# Designing a nanobody against the Patellin-4 GOLD domain

The target is the GOLD domain of Patellin-4 from Arabidopsis thaliana.

Target sequence: NETVSEVVVKPGSSETIEIPAPETEGTLVWDIAVLGWEVNYKEEFVPTEEGAYTVIVQKVKKMGANEGPIRNSFKNSQAGKIVLTVDNVSGKKKKVLYRYRT

Starting nanobody, numbered sequentially like the target: EVQLVESGGGLVQPGRSLTLSCAASGFTSSGTYTGWYRQAPGKQRELVAAIFGGYPLYADSVKGRFTISRDNAKNSIYLQMNSLRPEDTALYYCAAQDRSISKLYWGQGTQVTVSS

Structure prediction before any mutation:
Amino acid sequence: NETVSEVVVKPGSSETIEIPAPETEGTLVWDIAVLGWEVNYKEEFVPTEEGAYTVIVQKVKKMGANEGPIRNSFKNSQAGKIVLTVDNVSGKKKKVLYRYRT
Amino acid sequence: EVQLVESGGGLVQPGRSLTLSCAASGFTSSGTYTGWYRQAPGKQRELVAAIFGGYPLYADSVKGRFTISRDNAKNSIYLQMNSLRPEDTALYYCAAQDRSISKLYWGQGTQVTVSS
Repeated sequence: NETVSEVVVKPGSSETIEIPAPETEGTLVWDIAVLGWEVNYKEEFVPTEEGAYTVIVQKVKKMGANEGPIRNSFKNSQAGKIVLTVDNVSGKKKKVLYRYRT
Repeated sequence: EVQLVESGGGLVQPGRSLTLSCAASGFTSSGTYTGWYRQAPGKQRELVAAIFGGYPLYADSVKGRFTISRDNAKNSIYLQMNSLRPEDTALYYCAAQDRSISKLYWGQGTQVTVSS
């Protein structure tokens, strides 16, 4: 079973969640939910190698209050990390729940 | 076709308990996410409790009073609501994720009214 983690994002703040991919080949799968949403959300793969390009996994999307949890995956061909960004553009504190497996 | 049907709502006095049930059909898995939401008149729908990856979660306002559970054999999701307060009055919705991360299914709701 995958352990669920919680992160709090203060009003007007942005937080990142990093999912490590230390092996040169693998598949990362994650689930993420924001209680109440109303945030800007994106997903990127950031290689470990200096100078390597960040890969856009999910372009920034404004998530409305009625959105369900997001599940996505990425097959990496180099070591790096998945970076999920939650930009809390609302006036309220937001709880972010996530889990992943590699 | 996925369906969610809530039941168990009603009128109760403060301090009493209710159990809400949500019968799910058409789902192929127990799913990653299922939850109970509520909407009071003039307010936005808010999460009350959820099971995310097998782990229960609760809004701060209901921690210690409400318990979410799931019976996979019956394809049912429950919300045990104890020590009910007038501010818990709302239309309660069951929600569940299908295997697609892009879709959350909703029930029609069951009314809970807590009043003297």

All structures and binding changes here are computed predictions, not measurements.

## CDR2 and the loops near target Arg71

What does Tyr55Arg/Ile101Asn do to the starting nanobody?

The pair is predicted to strengthen binding and becomes the current lead. In CDR2, binder residue 55 trades packing against target Val4 for a salt bridge with target Glu6. In CDR3, residue 101 loses a marginal contact with target Arg71. The bridge may explain the gain, but neither mutation is tested alone.

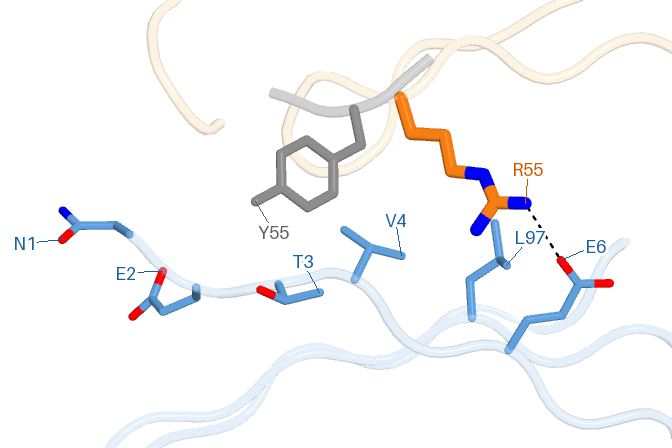
Tyr55Arg near target Val4, Glu6 and Leu97, with the old side chain gray, the new one orange and target residues blue. Only one of the repeated predictions is pictured each time, with dashes for its possible hydrogen bonds; the discussion ignores those that don't recur across predictions.

How does the current lead respond to Thr32Asp/Ser100Gly?

Predicted binding stays about the same, so neither mutation is kept. In CDR1, Thr32 has no stable partner, whereas Asp32 forms salt bridges with target Arg71 and Arg99. It also approaches target Asp31, whose like charge may offset the benefit. In CDR3, Gly100 drops a faint contact with target Arg71.

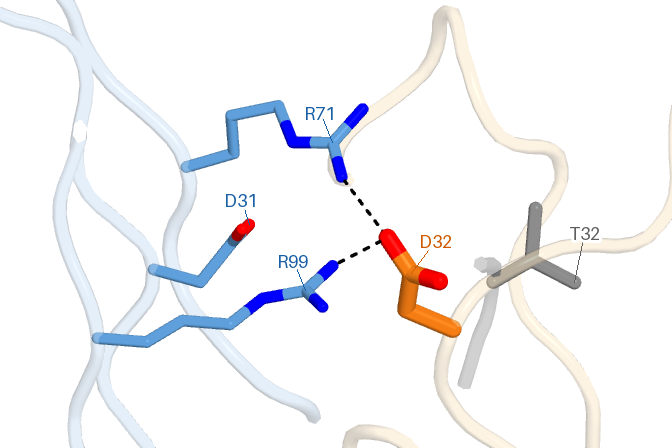
Thr32Asp with target Asp31, Arg71 and Arg99.

What comes of adding a CDR2 side chain through Gly53Val?

Binding is predicted to change little, and glycine stays. Valine packs against target Val4 and Arg99, which glycine only grazes, so extra contact does not guarantee a gain.

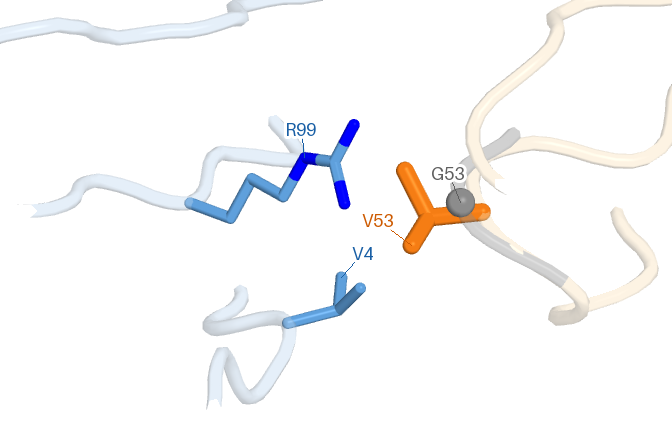
Gly53Val with target Val4 and Arg99.

How does Ser102Asn in CDR3 fare?

It leaves predicted binding essentially unchanged and is set aside. Serine lightly touches target Pro69, while asparagine lies against target Arg71 and hydrogen-bonds to its backbone. The cost of taking a polar group out of water may cancel the new bond.

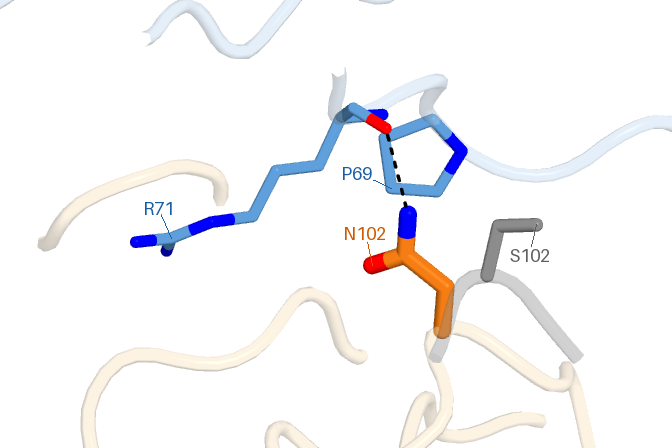
Ser102Asn with target Pro69 and Arg71.

What is the effect of Leu57Trp in CDR2?

No clear change in binding is predicted, and leucine remains. The larger ring exchanges contact with target Leu97 for target Leu35 and Lys95, apparently an even trade.

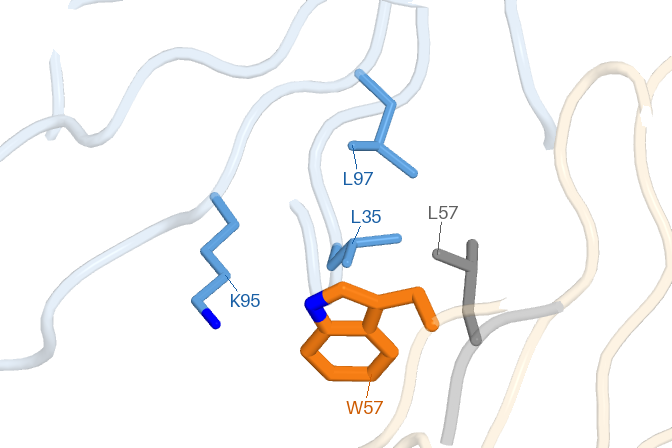
Leu57Trp with target Leu35, Lys95 and Leu97.

## The target's charged patch: Asp31, Arg71 and Arg99

What happens when Thr32Asp/Arg55Ile/Gln97Arg alters all three loops?

The combination is predicted to improve binding and becomes the current lead. Binder Arg97 in CDR3 keeps glutamine's packing against target Pro69, loses its hydrogen bond to that backbone and gains a salt bridge to target Asp31. Binder residue 32, previously unengaged, pairs with target Arg71. Binder Ile55 gives up the bridge to target Glu6 and rests on target Val4 and Leu97.

Both new charges also sit near like charges on the target. Since Asp32 brought no net gain earlier, an acid and a base may suit this mixed patch best together, although the contribution of Ile55 cannot be separated.

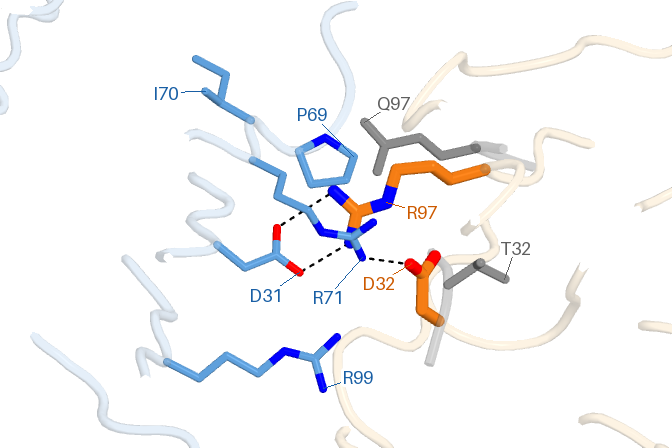
Gln97Arg and Thr32Asp with target Asp31, Pro69, Arg71 and Arg99.

From this lead, where does Ile55Val/Arg97Lys/Arg99Asp take the design?

It is predicted to weaken binding and is dropped. Binder Val55 touches target Val4 but no longer Leu97. Binder Lys97 hydrogen-bonds to the backbone of target Pro69 instead of bridging to target Asp31, suggesting that positive charge alone does not replace arginine. The binder's own residue 99, in CDR3, loses its backbone hydrogen bond to target Arg71.

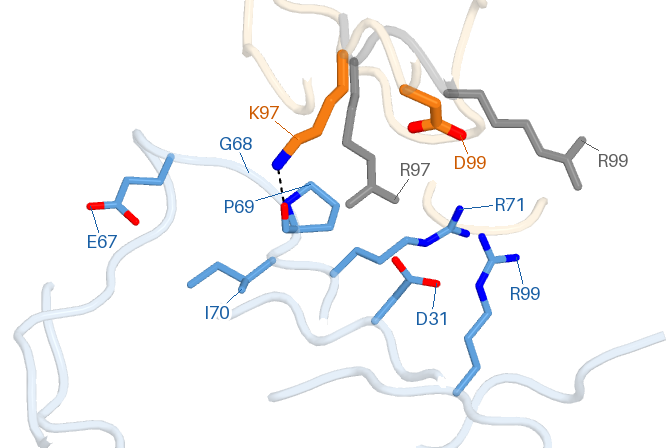
Arg97Lys and Arg99Asp with target Asp31, Pro69 and Arg71.

What about Ile55Arg/Arg97Met/Ser102Asn?

These mutations are predicted to impair binding, so the current lead stands. Binder Arg55 regains the bridge to target Glu6, but uncharged Met97 keeps only the packing against target Pro69. Binder Asn102 loses serine's hydrogen bond to target Arg71. Losses at the charged patch plausibly outweigh the recovered bridge.

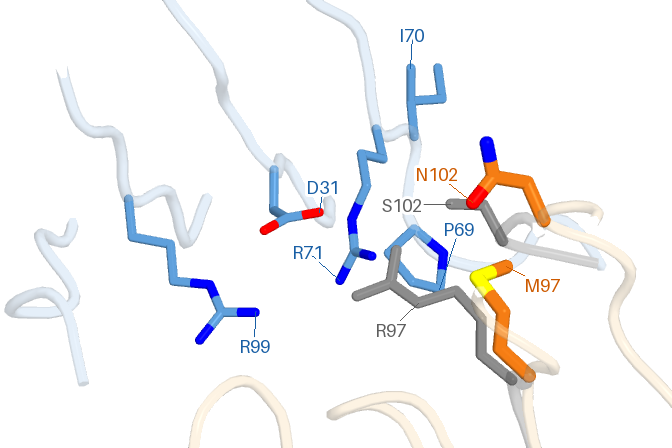
Arg97Met and Ser102Asn with target Asp31, Pro69 and Arg71.

## The CDR2 face and neighboring loops

What does an aromatic ring do when introduced by Ala59Tyr?

It is predicted to weaken binding slightly and is not kept. Alanine at this CDR2 position just reaches target Leu35, while tyrosine finds no lasting partner. Binder framework residue Tyr37 also loses its contacts with target Asn66 and Glu67, so the cost may be indirect.

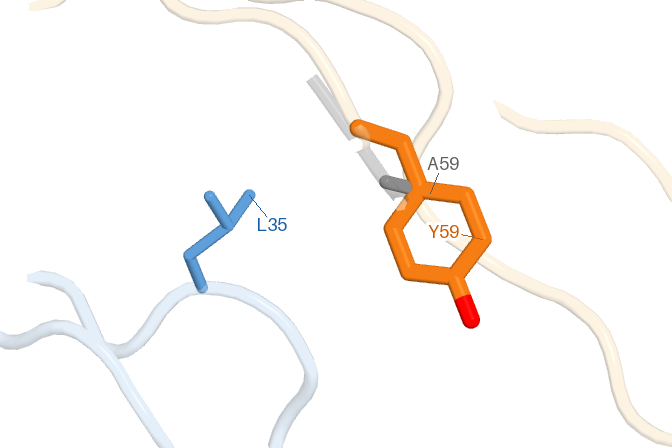
Ala59Tyr with target Leu35.

How does Thr34Val/Pro56Leu/Arg99Asp compare with the current lead?

Binding is predicted to weaken, and the set is discarded. Binder residues 34 and 56 make no persistent target contact before or after. Binder Asp99 replaces a backbone hydrogen bond to target Arg71 with a salt bridge. Meanwhile, binder Phe52 slips off target Val4 and Ile32, perhaps because the mutations alter loop shape.

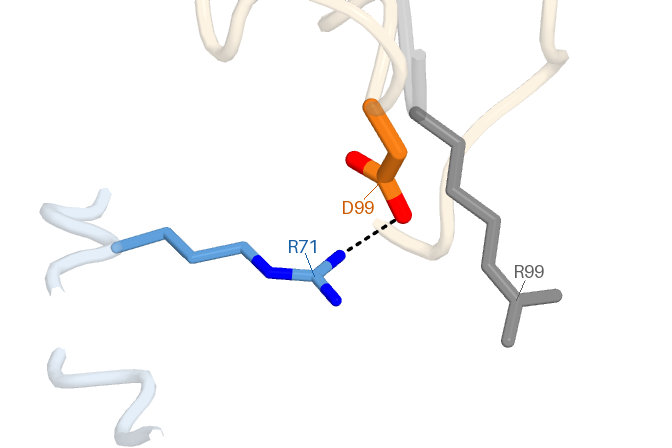
Arg99Asp with target Arg71.

What follows from Phe52Asp/Arg97Gln?

This pair is predicted to impair binding severely and is rejected. In the current lead, Phe52 of CDR2 lies across target Val4, Asp31, Ile32, Ala33, Pro69, Leu97 and Tyr98, while binder Arg97 bridges to target Asp31. The mutant cannot be placed reliably, so its contacts are unknown. A small acid probably suits that largely nonpolar surface poorly, though losing the arginine may matter too.

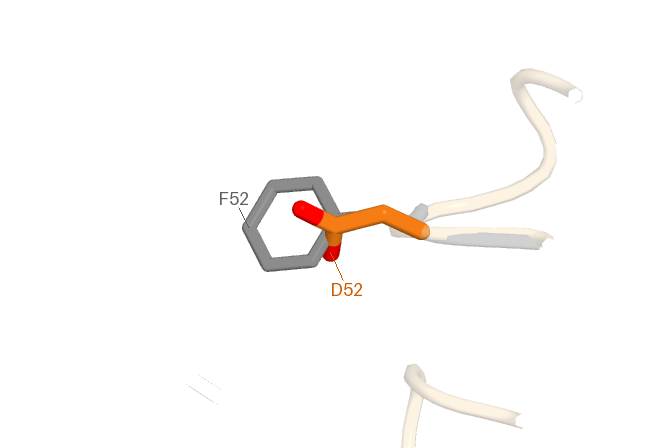
Phe52Asp, with the old binder laid onto the new pose and no target residue close enough to draw.

How do the charge changes in Leu57Arg/Arg97Lys/Ser102Glu play out?

Together they are predicted to weaken binding, and none is retained. Binder Arg57 preserves packing against target Leu35 and Leu97 and adds a bridge to target Glu6. Binder Glu102 turns a hydrogen bond with target Arg71 into a salt bridge, but sits near the negative target Asp31. Binder Lys97 again fails to pair with that aspartate, a loss the new bridges may not repay.

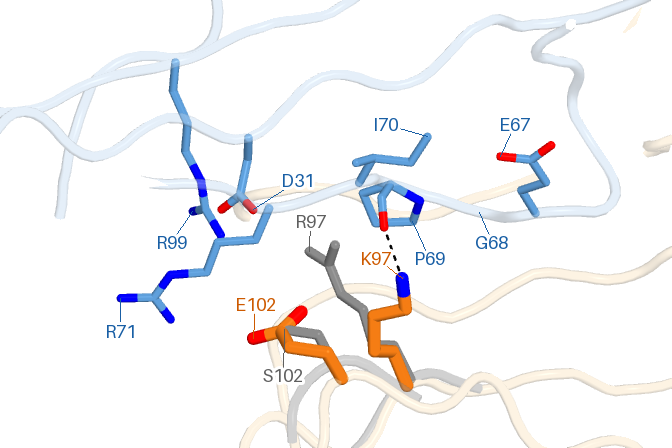
Arg97Lys and Ser102Glu with target Asp31, Pro69 and Arg71.

What does Arg99Asp/Ser102Asn do in CDR3?

Predicted binding holds roughly level, leaving the current lead in place. Both binder positions give up hydrogen bonds to target Arg71, with Asp99 forming a salt bridge to it and Asn102 packing against it. The two arrangements seem comparable.

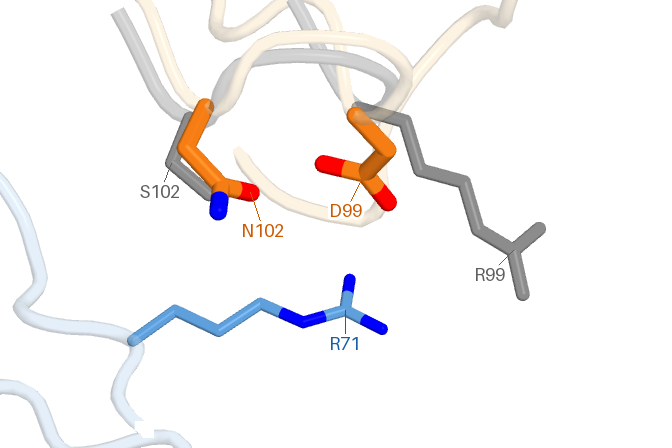
Ser102Asn and Arg99Asp with target Arg71.

What is the outcome of Phe52Val/Ser102Asp?

The pair is predicted to weaken binding greatly and is dropped. The nanobody adopts a different pose, in which its Val52 reaches only target Pro69 and Arg71, and its Asp102 lacks serine's bond to target Arg71. Valine is hydrophobic too, so the breadth of the phenylalanine ring probably matters, although neither round at position 52 changes it alone.

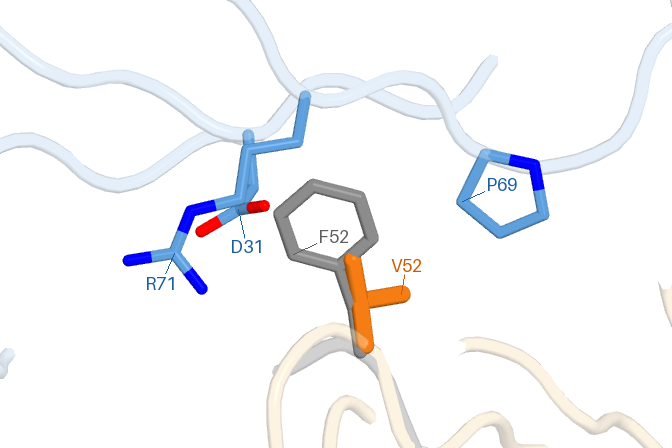
Phe52Val with target Asp31, Pro69 and Arg71, the old binder laid onto the new pose.

## Around target Leu35, Val4 and Arg71

How does the branched side chain of Ala59Ile fare?

Binding is predicted to stay much the same, and alanine is retained. Isoleucine loses the light touch on target Leu35 and gains no regular partner. Binder Tyr37 loses the same contacts as with Ala59Tyr, so that loss alone does not explain the earlier slight decline.

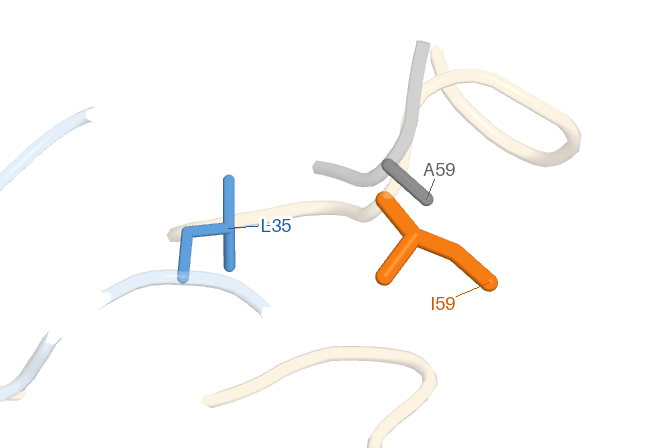
Ala59Ile with target Leu35.

What does Ser102Trp change?

The mutation is predicted to be about neutral for binding and is not adopted. Tryptophan packs against target Arg71 where serine makes a hydrogen bond. Aromatic rings often lie favorably against arginine, which may compensate here.

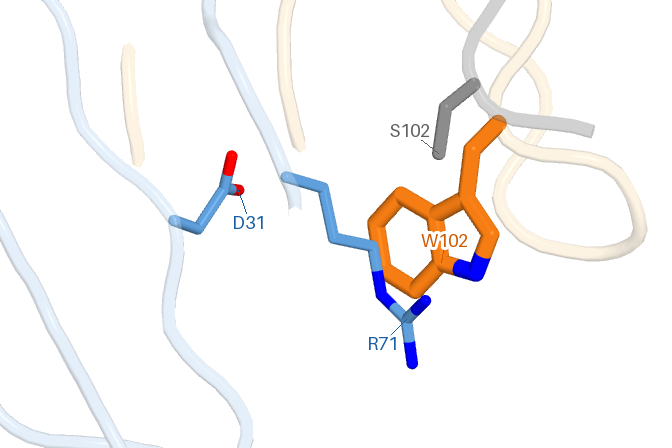
Ser102Trp with target Asp31 and Arg71.

What does Ile55Val do on its own?

It is predicted to improve binding slightly and joins the current lead. The shorter side chain keeps contact with target Val4 and lets go of target Leu97, so the contacts do not explain the gain. The result suggests that the decline with Ile55Val/Arg97Lys/Arg99Asp comes from its CDR3 mutations.

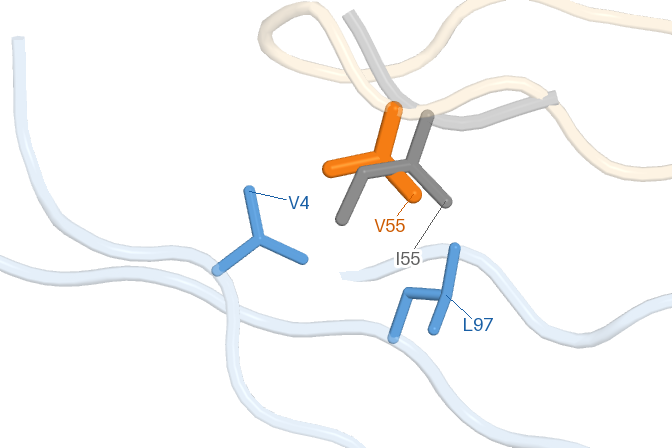
Ile55Val with target Val4 and Leu97.

With binder Val55 in place, what is the effect of Ser102Asn?

Here it is predicted to impair binding, so serine stays. Asparagine bonds to the backbone of target Arg71, replacing serine's hydrogen bond to that residue. Binder Arg99 loses its own backbone bond to target Arg71, and their positive charges come close. Given the earlier neutral results, the effect of asparagine seems to depend on its surroundings.

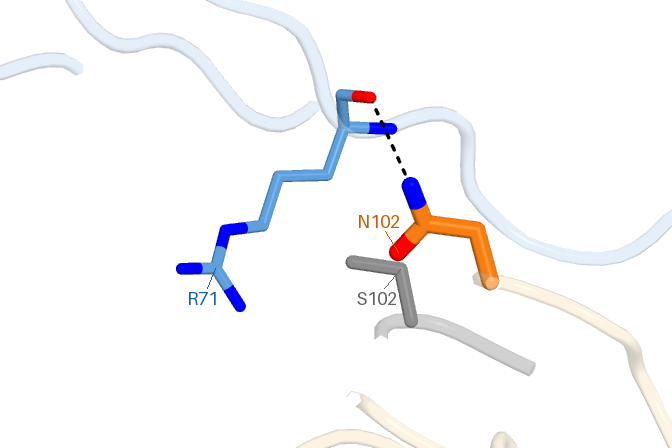
Ser102Asn with target Arg71.

How does the design respond to Gly31Leu/Asp32Asn/Arg99Asp?

Binding is predicted to weaken, and the current lead is kept. Binder Leu31, like glycine, has no stable target contact. Binder Asn32 offers only a hydrogen bond to target Arg99, where aspartate bridges to target Arg71 and Arg99. Binder Asp99 swaps its backbone bond for a salt bridge with target Arg71, which may not make up for the lost CDR1 charge.

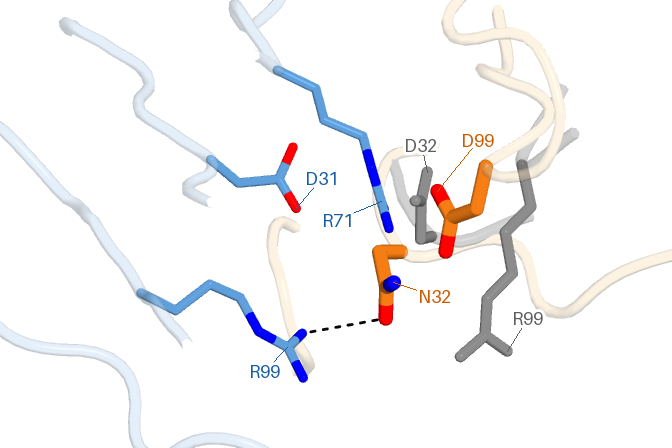
Asp32Asn and Arg99Asp with target Asp31, Arg71 and Arg99.

## The whole interface

The best design carries Thr32Asp/Tyr55Val/Gln97Arg/Ile101Asn. Together these mutations are predicted to strengthen binding greatly over the start, with moderate confidence in the modelled interface.

Final nanobody: EVQLVESGGGLVQPGRSLTLSCAASGFTSSGDYTGWYRQAPGKQRELVAAIFGGVPLYADSVKGRFTISRDNAKNSIYLQMNSLRPEDTALYYCAARDRSNSKLYWGQGTQVTVSS

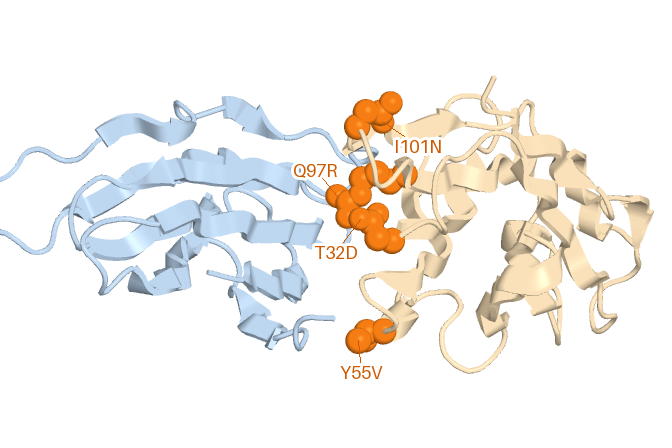
The final complex, with the target pale blue, the binder pale orange and side chains that differ from the start as orange spheres.

The predictions favor a nonpolar CDR2 face, with the broad ring of binder Phe52 on the target's strands, a compact Val55 against target Val4, and Leu57 against target Leu35 and Leu97. Beside it, they favor complementary charges: binder Arg97 for target Asp31, and binder Asp32 for target Arg71 and Arg99. Binder Ser102 and the backbone of binder Arg99 add hydrogen bonds to target Arg71.

The predictions argue against shrinking binder Phe52, replacing Arg97 even with lysine, or neutralizing Asp32, though each warning rests on combined mutations. Extra bulk at binder positions 53, 57, 59 and 102 brings no predicted gain, and new salt bridges elsewhere do not rescue designs that lose the one to target Asp31.